# Side-chain swaps in a minibinder against SMU_1296

A helical methionine, met by several binder side chains at once, marks this site on the GST C-terminal domain of SMU_1296, an uncharacterized GST-like protein from Streptococcus mutans serotype c. All structures and binding outcomes here are computed predictions, not assay measurements.

Target: DWAQRTEVLNWLFWQMGAAPFVGGGFGHFFSYAPEKLEYPINRFTMETKRQLDLLNKELANKPYIAGEDYTIADIAIWSWYGRLAQDALYEGAYKFLALGTYQHLLDWTERIAQRPAVKRALEVDYKAIK

Starting 66-residue minibinder: GDLGSSFTQIIKNVDDDVSDWLVVRFRQTDDGVIYTVYRLEGDDEEEILHTDSFAEVKAEVFRFLS

Predicted structure:
């Protein structure tokens, strides 16, 4: 199904363009920067919350990000945004970002978190990838 | 993990064991984003692309999924 494949690829590439603002932006300045700099934290918080709102709205009408079926787009997006929603990436971030207010995202996060194959895929050690 | 890094994990099929996949690492710099693409097969890891071009990364991901 060409239309379904296009939707899956669009979300996959969305994640690849969006995730640097979460991991390299928000996560860096919120958790790892040697100094807590209000301006960059606030700027990346604004962008991160915009992304969370987008995902939450998309997931209001479908069980998975690309539609009715679980796809590789869900895996890719879940690896950052699902883990963020589980409070598993950056200490204090769940409360700081008010993740609890994104109810559709939270439901989707839990639905996927229960899959054994997803858990195994996310346990790979990336320390050698610097 | 690495400070300031982010990544995307790409597998061919949601039902496959995770034994052949790509990791796309994104490293944000003052001049933009640097991408490194790794192919992982079992315990083997190989860097296959290092670029500042998102278009090249997308082409590699598309190729992997084809």
């Amino acid at each position: 199904d060409w239309a379904q494949r296009t939707e899956v690829l669009n979300w996959l590439f969305w994640q690849m363009g969006a995730a640097p603002f979460v991991g390299g932006g928000f996560g860096h300045f919120f958790s790892y920067a040697p100094e807590k700099l209000e301006y960059p934290i606030n700027r990346f918080t604004m962008e991160t919350k915009r992304q969370l709102d987008l995902l939450n709205k998309e997931l209001a009408n479908k069980p998975y990000i690309a539609g009715e079926d679980y796809t590789i787009a869900d895996i890719a997006i879940w690896s950052w945004y699902g883990r963020l929603a589980q409070d598993a990436l950056y200490e204090g971030a769940y409360k700081f970002l008010a993740l609890g207010t994104y109810q559709h995202l939270l439901d989707w996060t839990e639905r996927i978190a229960q899959r054994p194959a997803v858990k195994r895929a996310l346990e790979v050690d990336y320390k050698a990838i610097k | 993990g690495d400070l300031g890094s982010s990544f995307t994990q790409i597998i061919k099929n949601v039902d496959d064991d995770v034994s052949d996949w790509l990791v796309v690492r994104f490293r944000q710099t003052d001049d933009g984003v640097i991408y490194t693409v790794y192919r992982l097969e079992g315990d083997d890891e190989e860097e296959i692309l290092h670029t500042d071009s998102f278009a090249e990364v997308k082409a590699e991901v598309f190729r992997f999924l084809s």

Residues belong to the binder unless marked as the target's.

## Gln9Pro

The first design puts proline in place of Gln9, a first-strand residue that only grazes target Ala76, Ser79, Ala121 and Tyr126. Computed binding goes up, making this the current lead. Proline rests against target Ser79 and may hold the strand in a suitable shape.

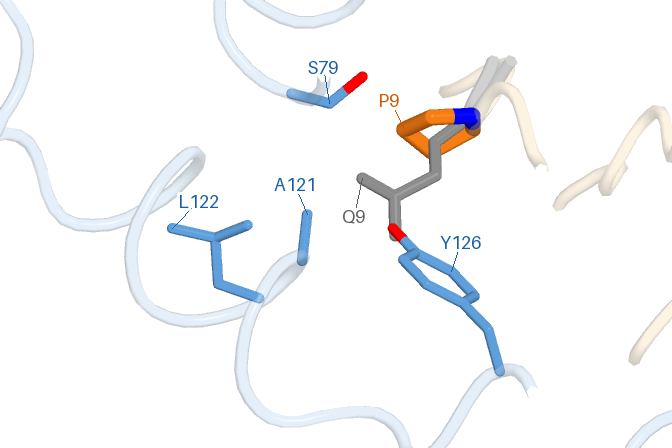
Gln9Pro, with the old side chain gray, the new one orange, and target Ser79, Ala121, Leu122 and Tyr126 blue. The close-ups each come from a single predicted structure, whose polar contacts are dashed; some don't hold up in repeat predictions, and the text doesn't count them.

## Val33Met, Val57Met and Ser66Glu

Methionines go in place of Val33 and Val57, which touch target Pro20 and Met16 respectively, and glutamate in place of Ser66, near target Arg5. The combination is expected to hurt. All three keep their partners, so the longer side chains may add bulk without improving the fit.

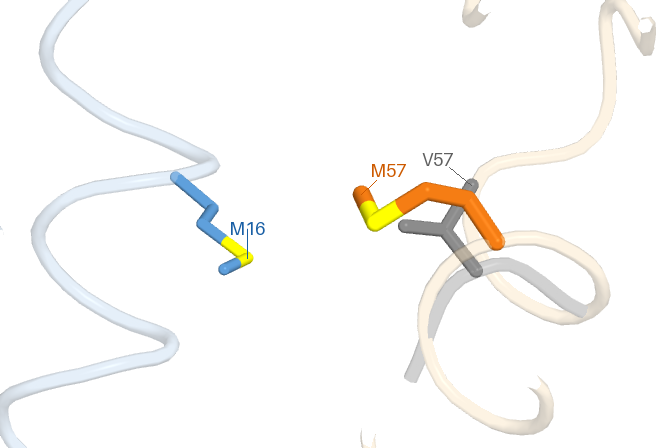
Val57Met beside target Met16.

## Gly4Thr, Ile11Gly and Asp16Leu

This design has threonine in place of Gly4, glycine in place of Ile11 and leucine in place of Asp16. Gly4 skims target Gly23 and Gly24, Ile11 contacts target Ile75, and Asp16 makes a backbone hydrogen bond to target Arg120. Computed binding goes down sharply. The binder cannot be placed reliably, leaving the cause open.

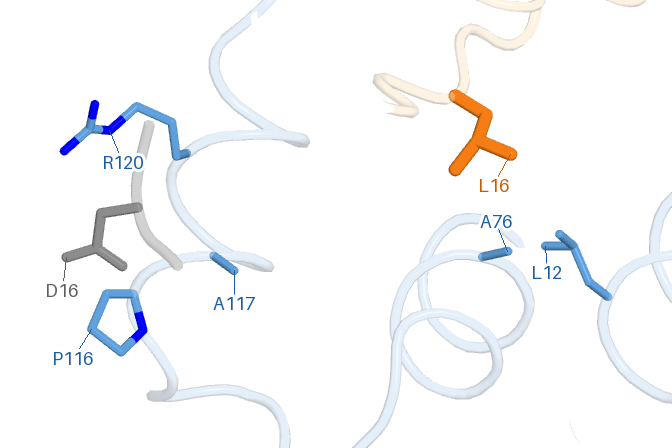
Asp16Leu, overlaid on the earlier pose, near target Pro116, Ala117 and Arg120.

## Val14Met and Asp16Gln

One loop receives methionine in place of Val14, which nestles among target Tyr70, Thr71, Ile72 and Ile75, and glutamine in place of Asp16, the partner of target Arg120. The pair is computed to be unfavorable. Methionine keeps valine's contacts, while glutamine loses the backbone hydrogen bond, a possible cost.

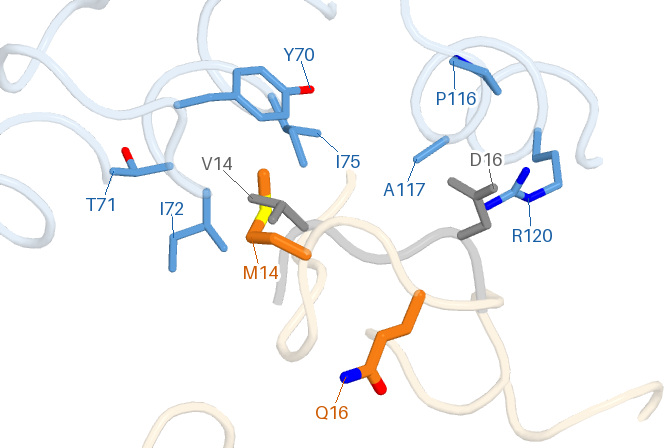
Val14Met and Asp16Gln with target Tyr70, Ile72, Ile75 and Arg120.

## Tyr35Val

On the third strand, valine stands in place of Tyr35, which brushes target Met16. Computed binding goes down. Valine makes no lasting target contact and is probably too short to reach.

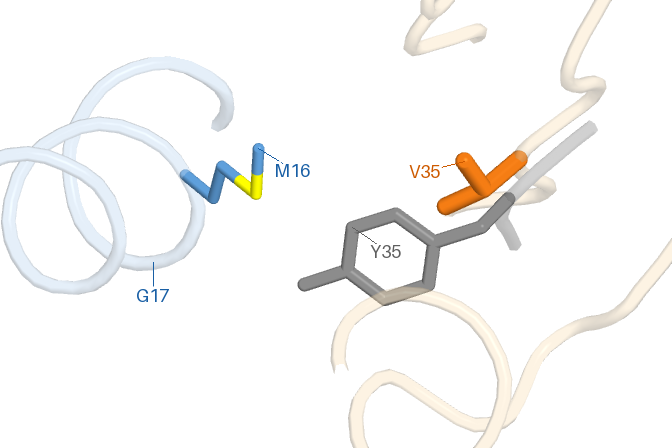
Tyr35Val near target Met16 and Gly17.

## Asn13Asp

Aspartate goes in place of Asn13, a loop residue in marginal contact with target Ile72. The swap is expected to help greatly and joins the current lead. Its own contact stays marginal, but Tyr35 now hydrogen-bonds to the backbone of target Met16, and Thr8 meets target Ala76. The benefit may therefore be indirect.

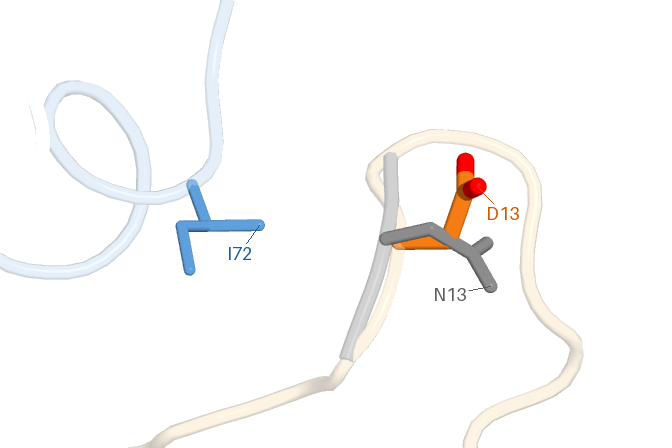
Asn13Asp beside target Ile72.

## Asp17Glu and Glu45Pro

Here glutamate sits in place of Asp17, a loop residue without a stable target partner, and proline in place of Glu45, which touches target Ile129. The design is computed to be strongly unfavorable. Proline contacts target Ala128 instead and, lacking an amide hydrogen, may disrupt the binder's fourth strand.

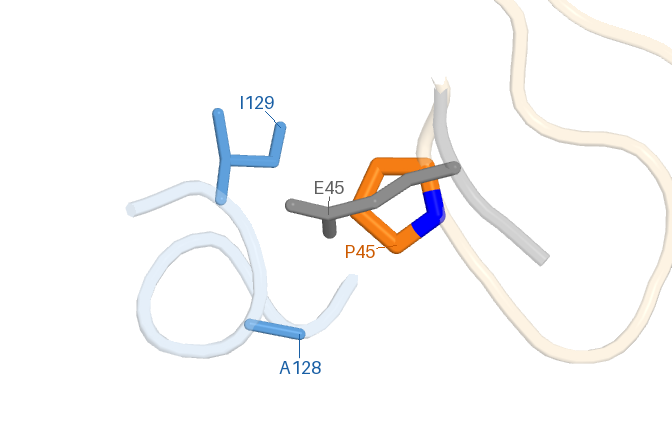
Glu45Pro with target Ala128 and Ile129.

## Pro9Asp and Phe54Leu

Aspartate in place of Pro9, which lies against target Ser79, accompanies leucine in place of Phe54, which covers target Met16 and Gly17. Computed binding goes down steeply, and no trustworthy pose emerges. A buried charge or the missing aromatic ring could be responsible.

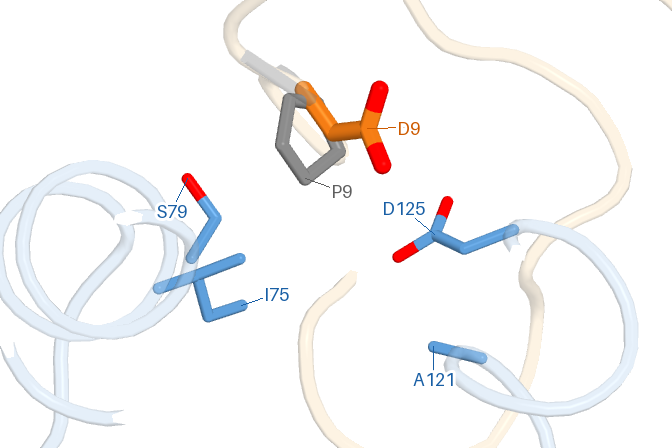
Pro9Asp near target Ile75, Ser79, Ala121 and Asp125.

## Arg25Gly

The second strand takes glycine in place of Arg25, which leans on target Lys130. Computed binding is essentially unchanged, and the current lead stands. The contact disappears, suggesting that it contributes little.

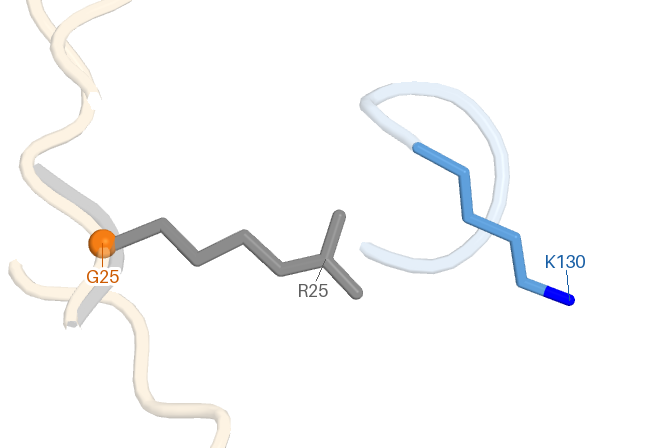
Arg25Gly beside target Lys130.

## Ile11Pro and Leu40Val

This design carries proline in place of Ile11, which contacts target Ile75, and valine in place of Leu40, which contacts target Ile129. The pair is computed to be favorable and is carried forward. In a shifted pose, Pro11 reaches both target Ile72 and Ile75, while Val40 just grazes target Val124. Broader cover of the isoleucines may contribute, though neither swap is isolated.

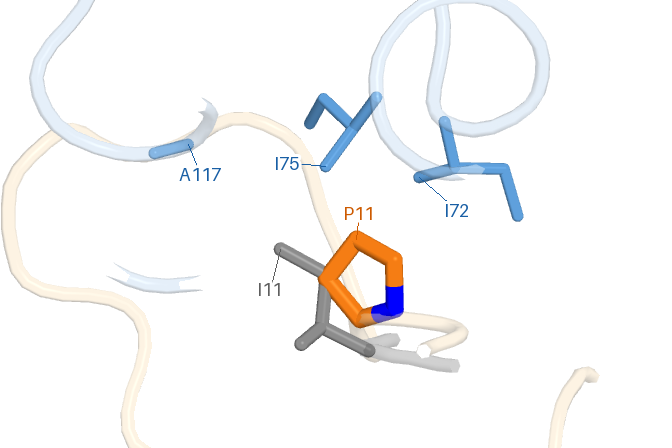
Ile11Pro with target Ile72, Ile75 and Ala117.

## Ser6Pro, Val18Asp and Phe26Trp

Proline goes in place of Ser6, aspartate in place of Val18 and tryptophan in place of Phe26. Ser6 touches target Trp80, Val18 makes a backbone hydrogen bond to target Arg120, and Phe26 meets target Met16 and Pro20. Together the swaps are expected to hurt badly. Pro6 adds target Gly23, but Asp18 loses the hydrogen bond and Trp26 trades target Met16 for Ala19. Either loss could matter.

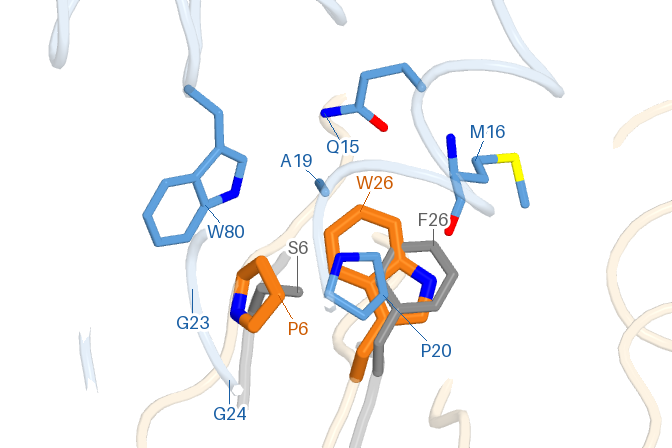
Phe26Trp and Ser6Pro among target Met16, Ala19, Pro20, Gly23 and Trp80.

## Asp13Asn, Ser19Asp and Val57Leu

Asparagine returns in place of Asp13, which skims target Ile72 and Ile75. With it come aspartate in place of Ser19, a loop residue with no regular target partner, and leucine in place of Val57, against target Met16. Computed binding goes up, and all three enter the current lead. Asp19 forms a salt bridge with target Arg120, and Leu57 offers target Met16 a larger hydrophobic group. These may outweigh the reversal at position 13, or Asp13 may matter less since the pose shifted.

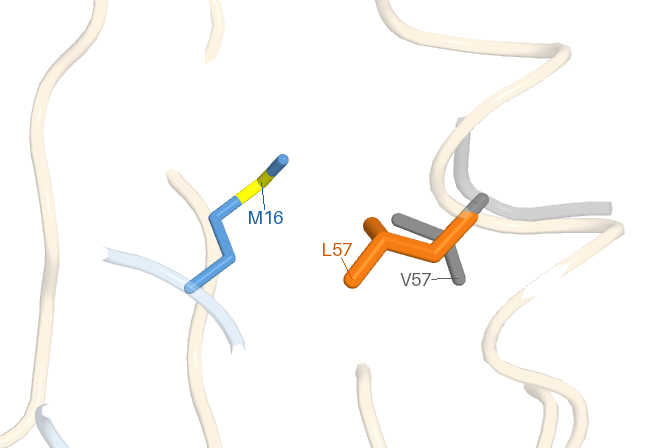
Val57Leu beside target Met16.

## Thr8Ile and Leu65Tyr

Isoleucine stands in place of Thr8, which hydrogen-bonds to target Gln15 and Trp80, and tyrosine in place of Leu65, a helix residue touching target Ile72. The pair is expected to help and is kept. Ile8 lies against target Gln15, Met16 and Ala19, while Tyr65 spans target Arg5, Val8, Leu9 and Ile72. The added packing plausibly repays the lost hydrogen bonds.

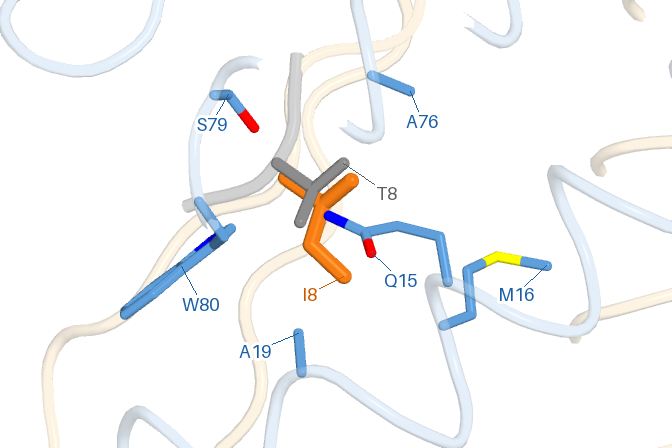
Thr8Ile among target Gln15, Met16, Ala19 and Trp80.

## Lys12Ile and Lys58Val

Isoleucine in place of Lys12, which brushes target Ile72, is paired with valine in place of Lys58, which rests on target Phe13. Computed binding goes far down. The binder docks differently, with Val58 against target Met16, Pro20 and Trp80. Exchanging charges for hydrophobic surface may encourage this competing arrangement.

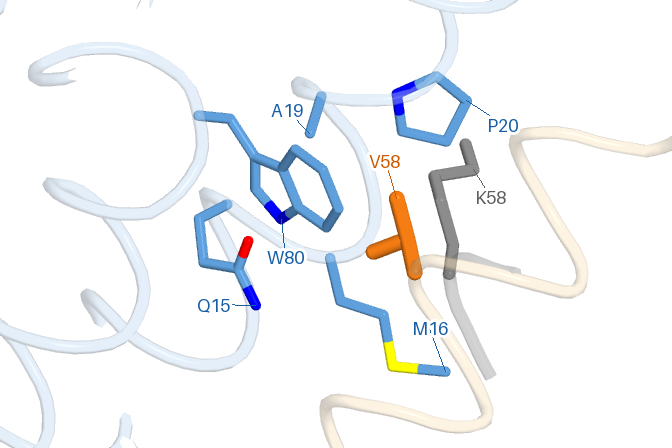
Lys58Val near target Met16, Pro20 and Trp80, with the old binder overlaid on the new pose.

## Tyr35Gln

Glutamine goes in place of Tyr35, which hydrogen-bonds to the backbone of target Met16. The swap is computed to be highly unfavorable. Glutamine finds no stable partner, the pose shifts, and Phe7 loses its backbone hydrogen bond to target Trp80. As with valine, the likely shortfall is the reach of tyrosine's rigid ring.

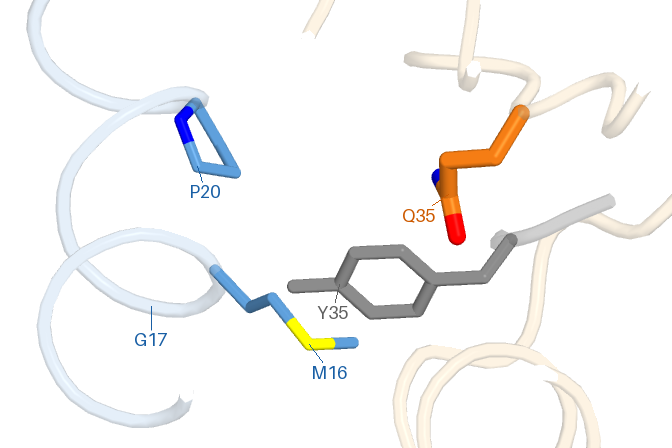
Tyr35Gln near target Met16, Gly17 and Pro20.

## Asp2Asn and Tyr65Val

This design has asparagine in place of Asp2, which grazes target Tyr32, and valine in place of Tyr65, which covers target Arg5, Val8, Leu9 and Ile72. It is expected to hurt substantially. The pose shifts and Asn2 hydrogen-bonds to target Asp125, but Val65 retains only target Ile72. Lost helix packing is a plausible cause.

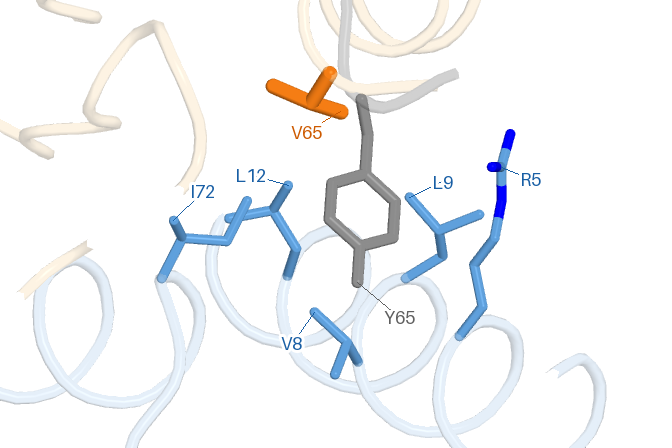
Tyr65Val with target Arg5, Val8, Leu9 and Ile72.

## Ile8Phe and Tyr65Ser

Phenylalanine goes in place of Ile8, which meets target Gln15, Met16 and Ala19, and serine in place of Tyr65, which stretches from target Arg5 to Ile72. Computed binding goes down markedly. Phe8 contacts target Ala76 instead, Ser65 loses touch with the target, and Tyr35 gives up its hydrogen bond. Position 8 may now be too bulky, position 65 too small, or both.

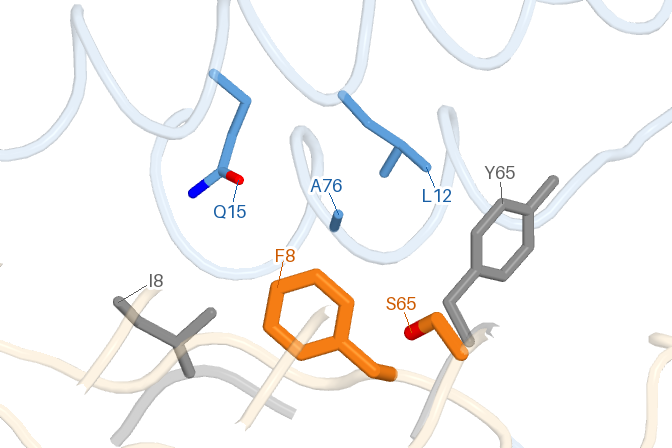
Ile8Phe and Tyr65Ser near target Leu12, Gln15 and Ala76, with the old binder overlaid on the new pose.

## The best design and what the predictions favor

The best design is the one that introduces Ile8 and Tyr65, and it also carries forward Pro9, Pro11, Asp19, Val40 and Leu57. Its predicted binding is far better than the start's, with a confidently modelled interface.

Final sequence: GDLGSSFIPIPKNVDDDVDDWLVVRFRQTDDGVIYTVYRVEGDDEEEILHTDSFAELKAEVFRFYS

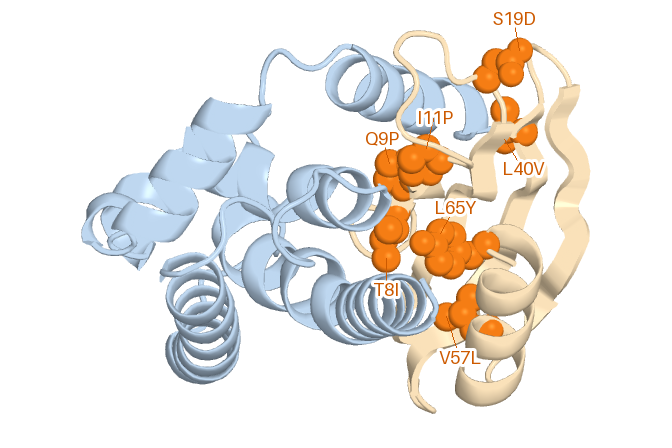
The final complex, with the target pale blue, the binder pale orange and side chains that differ from the start as orange spheres.

The predictions favor surrounding target Met16 with hydrophobic side chains, here Ile8, Phe54, Leu57 and Val61, while Tyr35 hydrogen-bonds to its backbone. Along the first strand, they favor the backbone hydrogen bond from Phe7 to target Trp80 and a proline at position 9. Target Ile72 and Ile75 suit compact nonpolar partners such as Pro11 and Val14. Aromatic rings cover broader patches: Trp21 around target Ala121, Phe26 around target Pro20, and Tyr65 around target Val8 and Leu9. An acid near target Arg120 may help, although the Asp19 salt bridge is not among the final contacts.

Among the final residues, single swaps support Pro9 and Tyr35, while the other preferences rest on combined swaps or modelled contacts. Above all, the predictions argue against shortening Tyr35. With less certainty about the individual cause, they also disfavor small residues at position 65, larger rings at 8 or 26, aspartate at 9 or 18, proline at 45, and hydrophobic replacements for Lys12 and Lys58.